The target is a polymerase/histidinol phosphatase N-terminal domain-containing protein from Elusimicrobiaceae, possibly a single domain of it.

Target sequence: MPKVDLHTHSNFSDGTSTPEEVVLSALKTGITVYALTDHDTTDGVRRAAAVCKEHRILFTPGVEISTREHDHLHFTGYNLDLDNADFQAFLAQNRHNRQERIRQIIRQLQQAGVDITEQDVFSRAPNTVSRAHVADALKAKKIVSSRQEGFRKYLVPGQPGYVPSAGVTAIEAIQHIKRAGGIAVIAHPGIVAEHWNFPAWTEAGLDGVEVFYPAHTFTMRQDLLAIARKYGLLATAGSDYHGPQGGRNSTPGMQIPQSHYDKLLRKLFNR

Starting nanobody, numbered sequentially along the chain: EVQLVESGGGLVQAGGSLRLSCVASGITTSLDNMAWYRQPPGNERDWVATIDYRGPDYADSVKGRFTVSRDNAKNTLYLQMNSLEPEDTATYYCWDFILEIWGQGTLVTVSS

Here is the predicted structure of the unmutated complex.
């Protein structure tokens, strides 16, 4: 079965590896189709593209857009016009919204007696800042021993540093991807089933649904394939790989049936 | 602090059974997307089983021998392991896909 990965993260957002290292890790698993989808930024994309070209991997420019509806309600975009000024301004606005969320997290931690500053956190995030960078700052200050401990003690719902997701709406995310010439896809929908709104998302221009994802059981994948058929959506695949110490699967790549691979090639690459 | 705490590991003879528990403590919003992984000595973590609201899915190596279940009232995920083989020797971890946290693990040793 062919192997692809359209959902990966680098250190331009909350991954632990450079764009080049992520592509090289994916190559070791035998992928033939790749996208880098950092949170709310495309600044790593050209670096990933260069490695893919060198190794003859089919590459599409990608991004993952966060939304305010839920921490895990995300939309990926593919085939993006990276030079679209309105899209880049939109991403910058969403990164600003993230920065404000992170500042509020830091204030809440300080009010709870935690010795952490904005400088501790933002010095670690040269591009898109995230709760992972807060956790890494806590680790560097020896307040916690790992990124995971930072999340468990401080950063998940119910903990002192939790602030609800910020950003754009699902509809805004889809529309901005479409205006950038992109293909808009709902990421890992199985973990946000209570937020599904495929009629409204399709009306806004949704093109696809991520079906082949580590958290999706066989039955969930069948449900999502039925949705894909009902709304005429492309089924995509991605691992959500975040690097060796990223707290997820240790390797990138998703195996998919040949028929779905062929559809991906046609839609993403006109093949 | 939100924690996933595995228990129920131990030494068992081949052909035996064990039931592992993973208890979520603290404030958690998710037992809906959970998994069991195992790490054999000297090796990387291997996927064992996933459960979501549609039901479980299993690795081929454990199908028919292992069963995942949960008790939402107790915030507990279970792994019933039957017909254990020496190759099942590993530290077993639970994982929450929503919270993105691991438990600390429980060691299972299967003797021949």
């Amino acid at each position: 079965m062919p192997k692809v990965d359209l959902h990966t993260h680098s250190n331009f957002s909350d991954g632990t590896s450079t764009p080049e290292e992520v592509v090289l890790s994916a190559l070791k698993t035998g992928i033939t189709v790749y996208a880098l989808t950092d949170h709310d930024t495309t600044d790593g994309v050209r670096r990933a593209a260069a490695v893919c070209k060198e190794h003859r991997i089919l590459f599409t420019p990608g991004v993952e857009i966060s939304t305010r509806e839920h921490d895990h309600l995300h939309f990926t975009g593919y085939n993006l016009d990276l030079d679209n000024a309105d899209f880049q301004a939109f991403l910058a606005q969403n990164r600003h919204n993230r920065q404000e969320r992170i500042r509020q997290i830091i204030r809440q931690l300080q009010q709870a007696g935690v010795d952490i500053t904005e400088q501790d956190v933002f010095s670690r995030a040269p591009n898109t800042v995230s709760r992972a960078h807060v956790a890494d700052a806590l680790k560097a200050k020896k307040i916690v021993s790992s990124r995971q401990e930072g999340f468990r003690k401080y950063l998940v719902p119910g903990q002192p540093g939790y602030v609800p997701s910020a950003g754009v709406t699902a509809i805004e995310a889809i529309q901005h991807i479409k205006r950038a010439g992109g293909i808009a896809v709902i990421a890992h929908p199985g973990i946000v089933a209570e937020h599904w709104n495929f009629p409204a998302w399709t009306e806004a221009g949704l093109d696809g649904v991520e079906v082949f994802y580590p958290a999706h059981t066989f039955t969930m994948r069948q449900d999502l394939l039925a949705i894909a058929r009902k709304y005429g959506l492309l089924a995509t695949a991605g691992s959500d790989y975040h690097g060796p110490q990223g707290g997820r699967n240790s390797t990138p790549g998703m195996q998919i049936p040949q028929s779905h691979y062929d559809k991906l090639l046609r839609k993403l690459f006109n093949r | 602090e939100v924690q996933l705490v595995e228990s129920g590991g131990g030494l068992v003879q081949a052909g035996g059974s064990l039931r592992l528990s993973c208890v979520a403590s603290g404030i958690t919003t998710s037992l809906d997307n959970m998994a069991w992984y195992r790490q054999p000595p000297g090796n990387e973590r291997d996927w064992v089983a996933t459960i979501d609201y549609r039901g479980p899915d299993y690795a081929d190596s454990v199908k028919g021998r292992f069963t995942v279940s949960r008790d939402n009232a107790k915030n507990t995920l279970y792994l019933q392991m039957n017909s254990l083989e020496p190759e099942d020797t590993a530290t077993y971890y639970c994982w929450d896909f929503i919270l993105e946290i691991w438990g600390q693990g429980t060691l299972v040793t299967v003797s021949s």

All structures and outcomes here were computed, and none was confirmed by experiment.

## Mutant 1: D52E

The binder's D52, in CDR2, lay against target T217 and hydrogen-bonded to both its side chain and its backbone. Lengthening it to glutamate was predicted to impair binding severely, and the starting design remained the reference. The mutant could not be placed reliably. The extra methylene probably pushed the carboxylate out of register with T217.

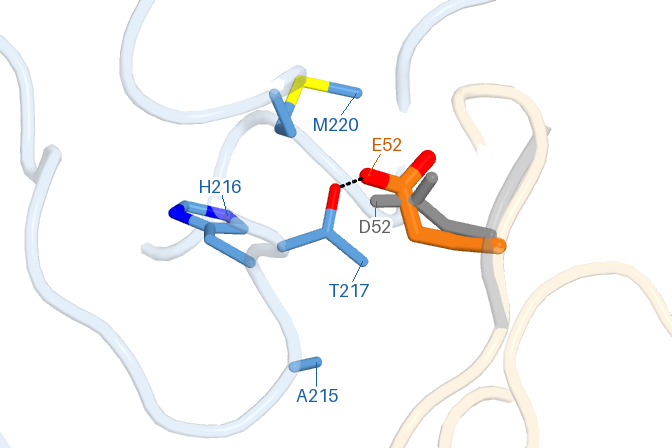
D52E near target H216, T217 and M220, with the old side chain gray, the new one orange and target residues blue. In every panel, a dashed line is a polar contact in that particular model; the description keeps to bonds found in a majority of the models.

## Mutant 2: Y53T/D57M/L99I/E100Y

In CDR2, Y53 rested on target A193 and M220, while D57 touched T217 and hydrogen-bonded to the F218 backbone. In CDR3, L99 met target V156, and E100 met H72 and formed a salt bridge with R248. Replacing all four brought a large predicted loss, with no dependable pose. Removing both carboxylates may have cost polar anchors, but no substitution could be singled out.

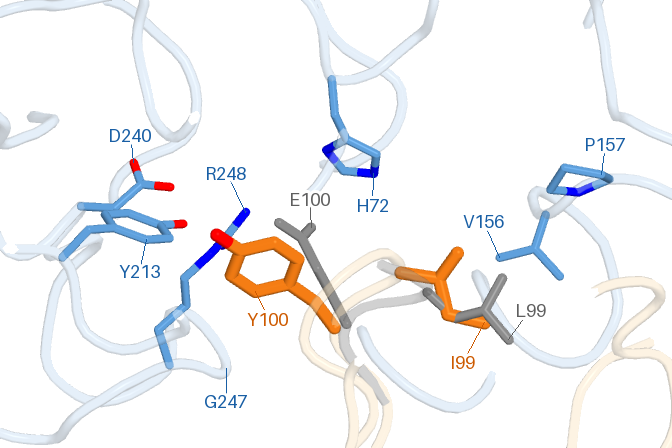
E100Y and L99I, overlaid on the earlier pose, near target H72, V156 and R248.

## Mutant 3: P56Q

The binder's P56, in CDR2, only grazed target T217. With glutamine there, the mutant came out ahead in the prediction and became the reference. Q56 made equally little contact, so any benefit may have come from freeing the loop backbone of proline's constraint.

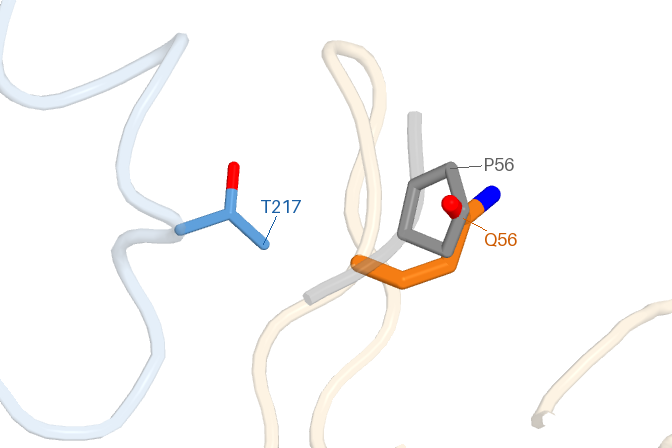
P56Q beside target T217.

## Mutant 4: D32K/Y53T/F97W/E100K

In the reference, CDR1's D32 had no lasting target contact, and Y53 merely brushed target G190. CDR3's F97 lay on target P214 and A215, while E100 touched H72, paired with R248 and made a backbone hydrogen bond to Q148. The modelled interface improved, and all four substitutions were carried forward.

K32 formed a salt bridge with target E194, and K100 exchanged its old partners for one with D240. The larger W97 kept P214 and A215 and reached R248, while T53 skimmed A193 and M220. Elsewhere, binder D52 gained contact with M220 and D57 with F218, but binder Y37, E44 and W95 lost their contacts with target N249, S250 and G247, respectively. The new charge pairs and broader aromatic surface plausibly outweighed those losses, though their shares were not separated.

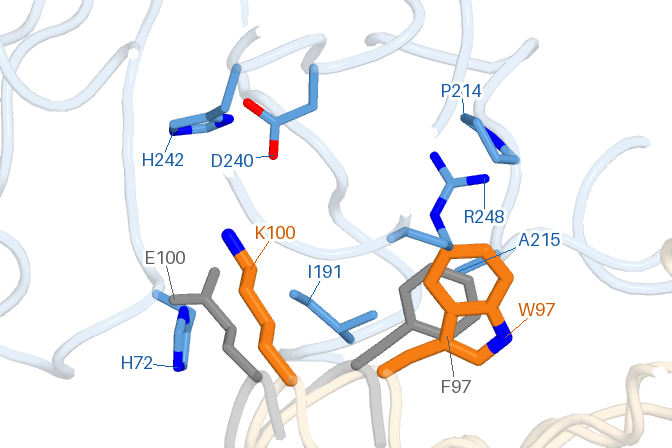
F97W and E100K among target P214, A215, D240 and R248.

## Mutant 5: L31I/Q56T

The binder's L31, in CDR1, had no persistent target contact, and Q56 sat at the fringe of target T217. Changing both gave a predicted gain, making this mutant the reference. Neither new residue engaged the target more than the old one, so the contacts did not explain the gain.

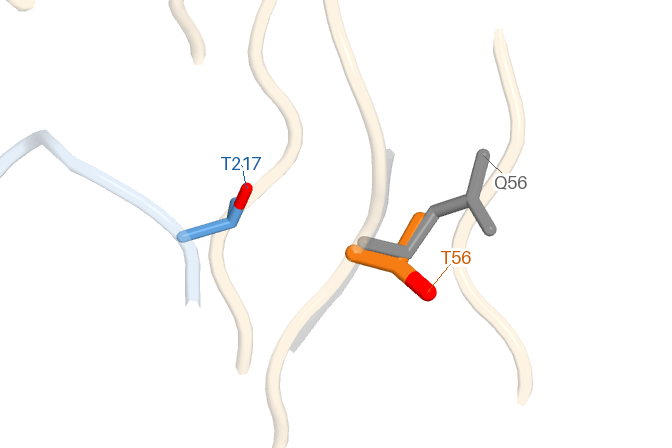
Q56T beside target T217.

## Mutant 6: N33L/D52E/R54Q/I101V

CDR1's N33 touched target I191 and hydrogen-bonded to the G190 backbone, and D52 held T217. CDR2's R54 lay along target T219, M220 and D223, forming a salt bridge with the last, while CDR3's I101 rested on Q148 and R152. This mutant fell far behind in the prediction and had no trustworthy pose. D52E had been damaging alone and could have sufficed, leaving the cost of the others unknown.

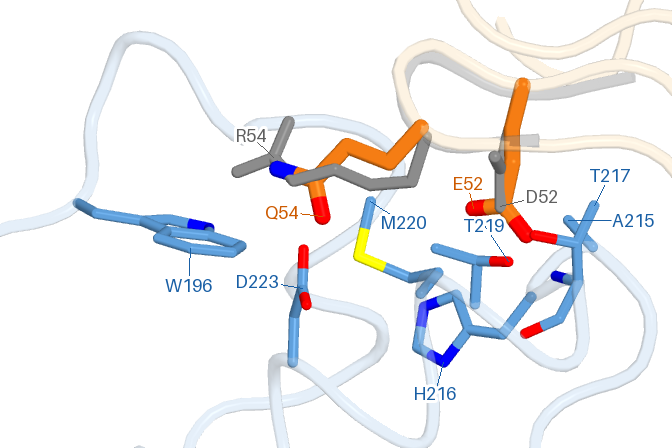
R54Q and D52E, overlaid on the earlier pose, near target T217, M220 and D223.

## Mutant 7: G26H/I98T

The binder's G26, in CDR1, was only just in reach of target Q159, and CDR3's I98 made a backbone hydrogen bond to H72. The modelled interface deteriorated sharply, and the placement became uncertain. Threonine could in principle have kept that bond, so the cause may have been lost hydrophobic character at 98 or lost glycine flexibility at 26.

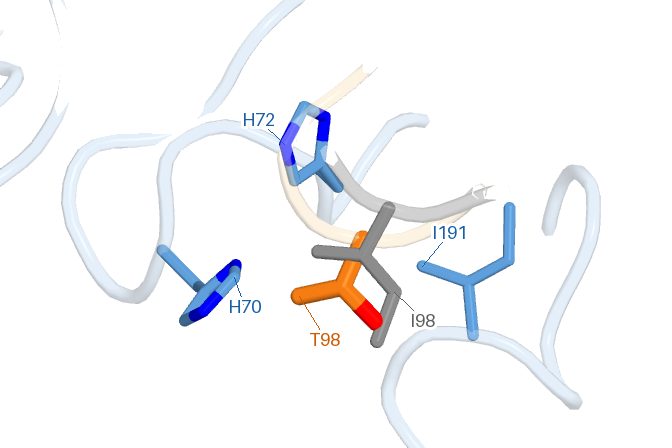
I98T near target H70, H72 and I191.

## Mutant 8: R54N/T56I/L99F/I101A

Binder R54 paired with target D223, T56 brushed T217, L99 touched V156, and I101 leaned on Q148 and R152. Together the substitutions were predicted to impair binding greatly, and no reliable complex emerged. Asparagine could not supply the salt bridge and alanine offered less packing surface, either of which might have contributed.

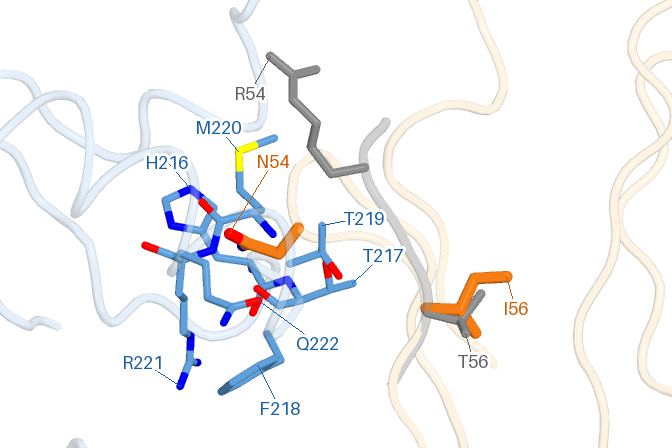
R54N and T56I, overlaid on the earlier pose, near target T217, T219 and M220.

## Mutant 9: D52N/G55D/W97F/K100E

Binder D52 gripped target T217, and G55 lay at the edge of T217 and T219. W97 covered target P214, A215 and R248, and K100 paired with D240. The result was a large predicted loss.

N52 kept a hydrogen bond to T217 but lost the one to its backbone, and binder N33 lost its bond to G190. F97 no longer reached R248. E100 regained H72, Q148 and R248 but sat near the like-charged D240. New hydrogen bonds from D55 to T217 and T219, and from the framework to N249 and S250, did not compensate. A weakened grip at 52 and repulsion at 100 were plausible causes.

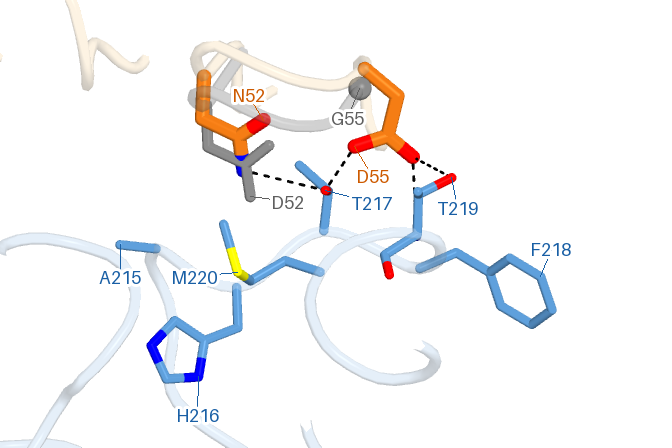
D52N and G55D near target T217, T219 and M220.

## Mutant 10: D52R/R54I

Binder D52 and R54 held neighbouring parts of the target, the T217 loop and the helix bearing D223. Replacing them put the mutant far behind in the prediction, without a credible pose. Arginine was probably a poor fit for a site suited to a short hydrogen-bond acceptor, and isoleucine could not pair with D223.

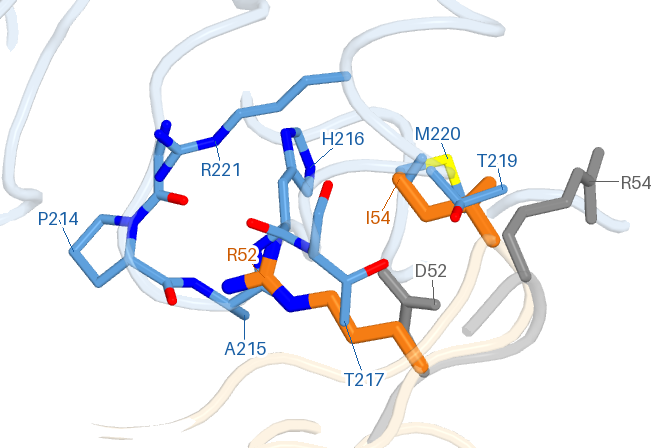
D52R and R54I, overlaid on the earlier pose, near target T217, T219 and M220.

## Mutant 11: I51M/D52G/G55V/D57N

In CDR2, I51 and G55 had marginal contact with target T217, whereas D52 hydrogen-bonded to it and D57 to the F218 backbone. The modelled interface deteriorated greatly, leaving the pose unresolved. Glycine removed the bonding side chain at 52, a likely cause, although moving a glycine within the loop could also have altered its shape.

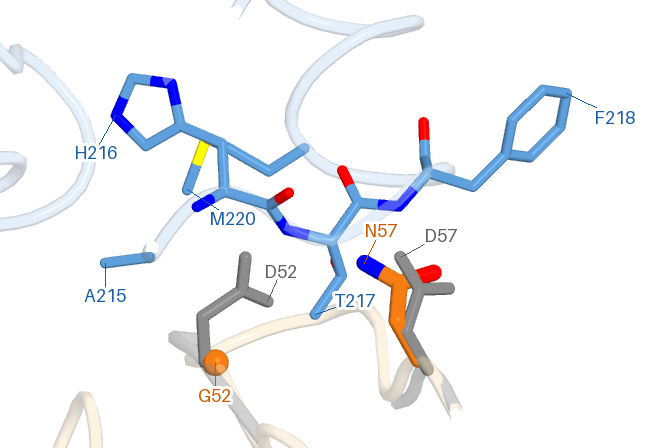
D57N and D52G, overlaid on the earlier pose, near target T217, F218 and M220.

## Mutant 12: K32D/T56P

Binder K32 formed the salt bridge with target E194, and T56 lightly touched T217. Restoring both starting residues caused a large predicted loss and an unreliable placement. Aspartate would have put a like charge near E194, but proline's return may also have mattered, since replacing it alone had helped.

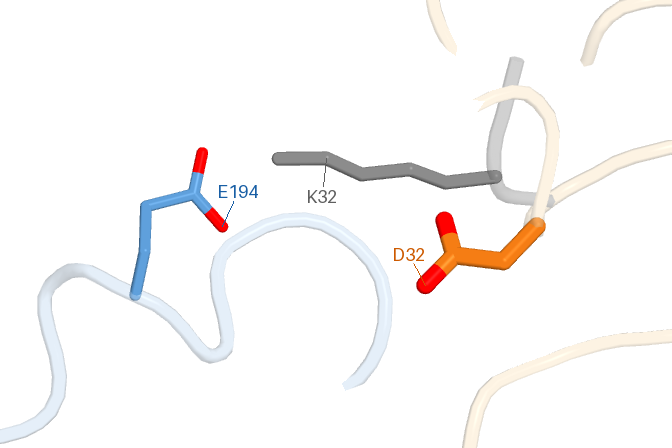
K32D, overlaid on the earlier pose, beside target E194.

## Mutant 13: I98V

The binder's I98 hydrogen-bonded to target H72 through its backbone. Shortening it to valine left predicted binding essentially unchanged, and the reference kept isoleucine. V98 preserved the bond, and framework Y37 gained one to target R248. The missing methyl group apparently contributed little.

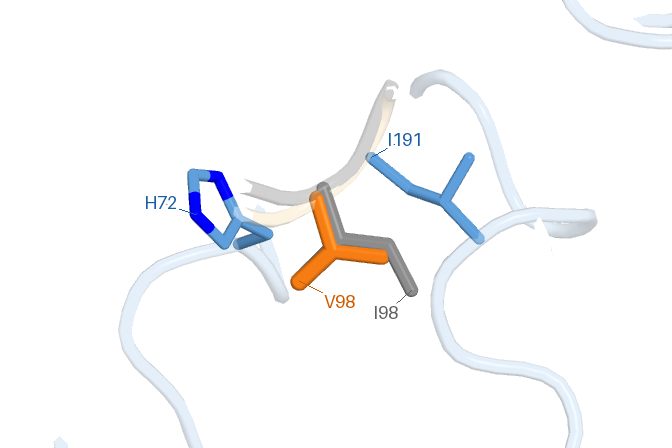
I98V near target H72 and I191.

## Mutant 14: T56N

Binder T56 had only glancing contact with target T217. Asparagine there was predicted to impair binding severely, and no pose could be trusted. So slight a contact did not explain this. An effect on CDR2's shape was possible, but no simple size or polarity rule fitted, as glutamine had been tolerated.

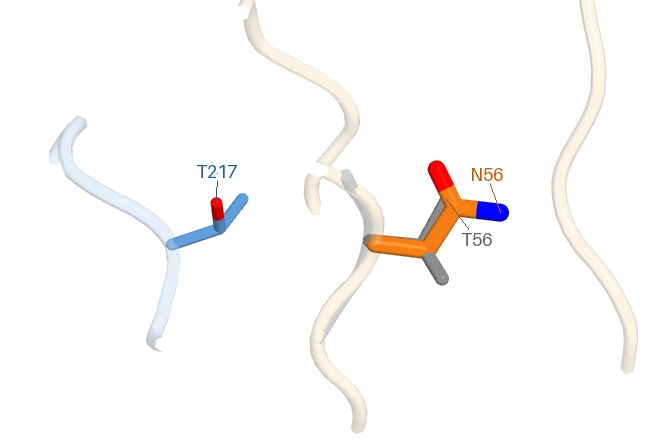
T56N, overlaid on the earlier pose, beside target T217.

## Mutant 15: I101A

The binder's I101 sat against target Q148 and R152. Trimming it to alanine produced a large predicted loss, with no well-defined complex. Isoleucine probably supplied necessary packing against the aliphatic parts of these helix residues, and this substitution alone could have accounted for mutant 8.

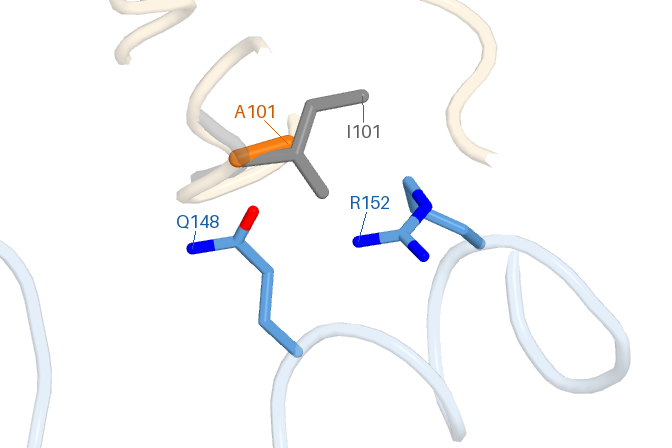
I101A, overlaid on the earlier pose, near target Q148 and R152.

## What the predictions favored

The best design was mutant 5, which differed from the start by L31I/D32K/Y53T/P56T/F97W/E100K. It came out far ahead of the start in the prediction, with a confidently modelled interface.

Final sequence: EVQLVESGGGLVQAGGSLRLSCVASGITTSIKNMAWYRQPPGNERDWVATIDTRGTDYADSVKGRFTVSRDNAKNTLYLQMNSLEPEDTATYYCWDWILKIWGQGTLVTVSS

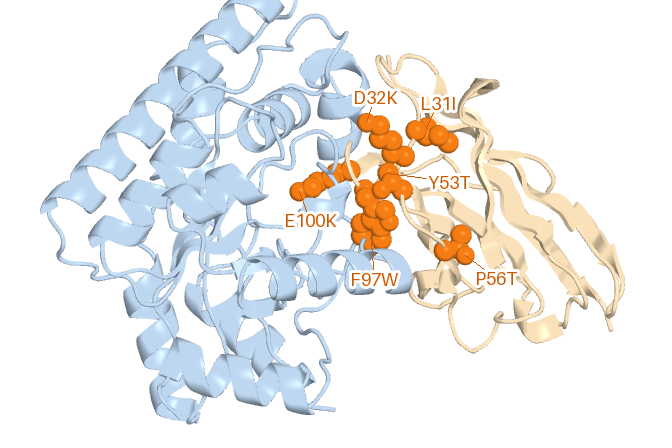
The final complex, with the target pale blue, the binder pale orange and side chains that differ from the start as orange spheres.

The predictions most clearly favored a short carboxylate at binder position 52 for target T217 and a bulky aliphatic side chain at 101 for Q148 and R152. Position 98 bonded to H72 through its backbone and accepted isoleucine or valine. Position 56 was sensitive despite its slight contact, with threonine in the best design.

Evidence from combined substitutions favored positive charges at binder 32, 54 and 100, facing target E194, D223 and D240, and tryptophan at 97 over P214, A215 and R248. It was also consistent with keeping binder N33 and D57 for the target's G190 and F218 backbones, and L99 for V156. Framework E1, V2 and W102 contacted the Q148–K153 helix but were never varied.

The changes to avoid were glutamate at 52, asparagine at 56 and alanine at 101, each a large predicted loss alone. Other replacements of D52 or R54, and acidic residues facing E194 or D240, also looked unfavorable, though they were seen only in combination.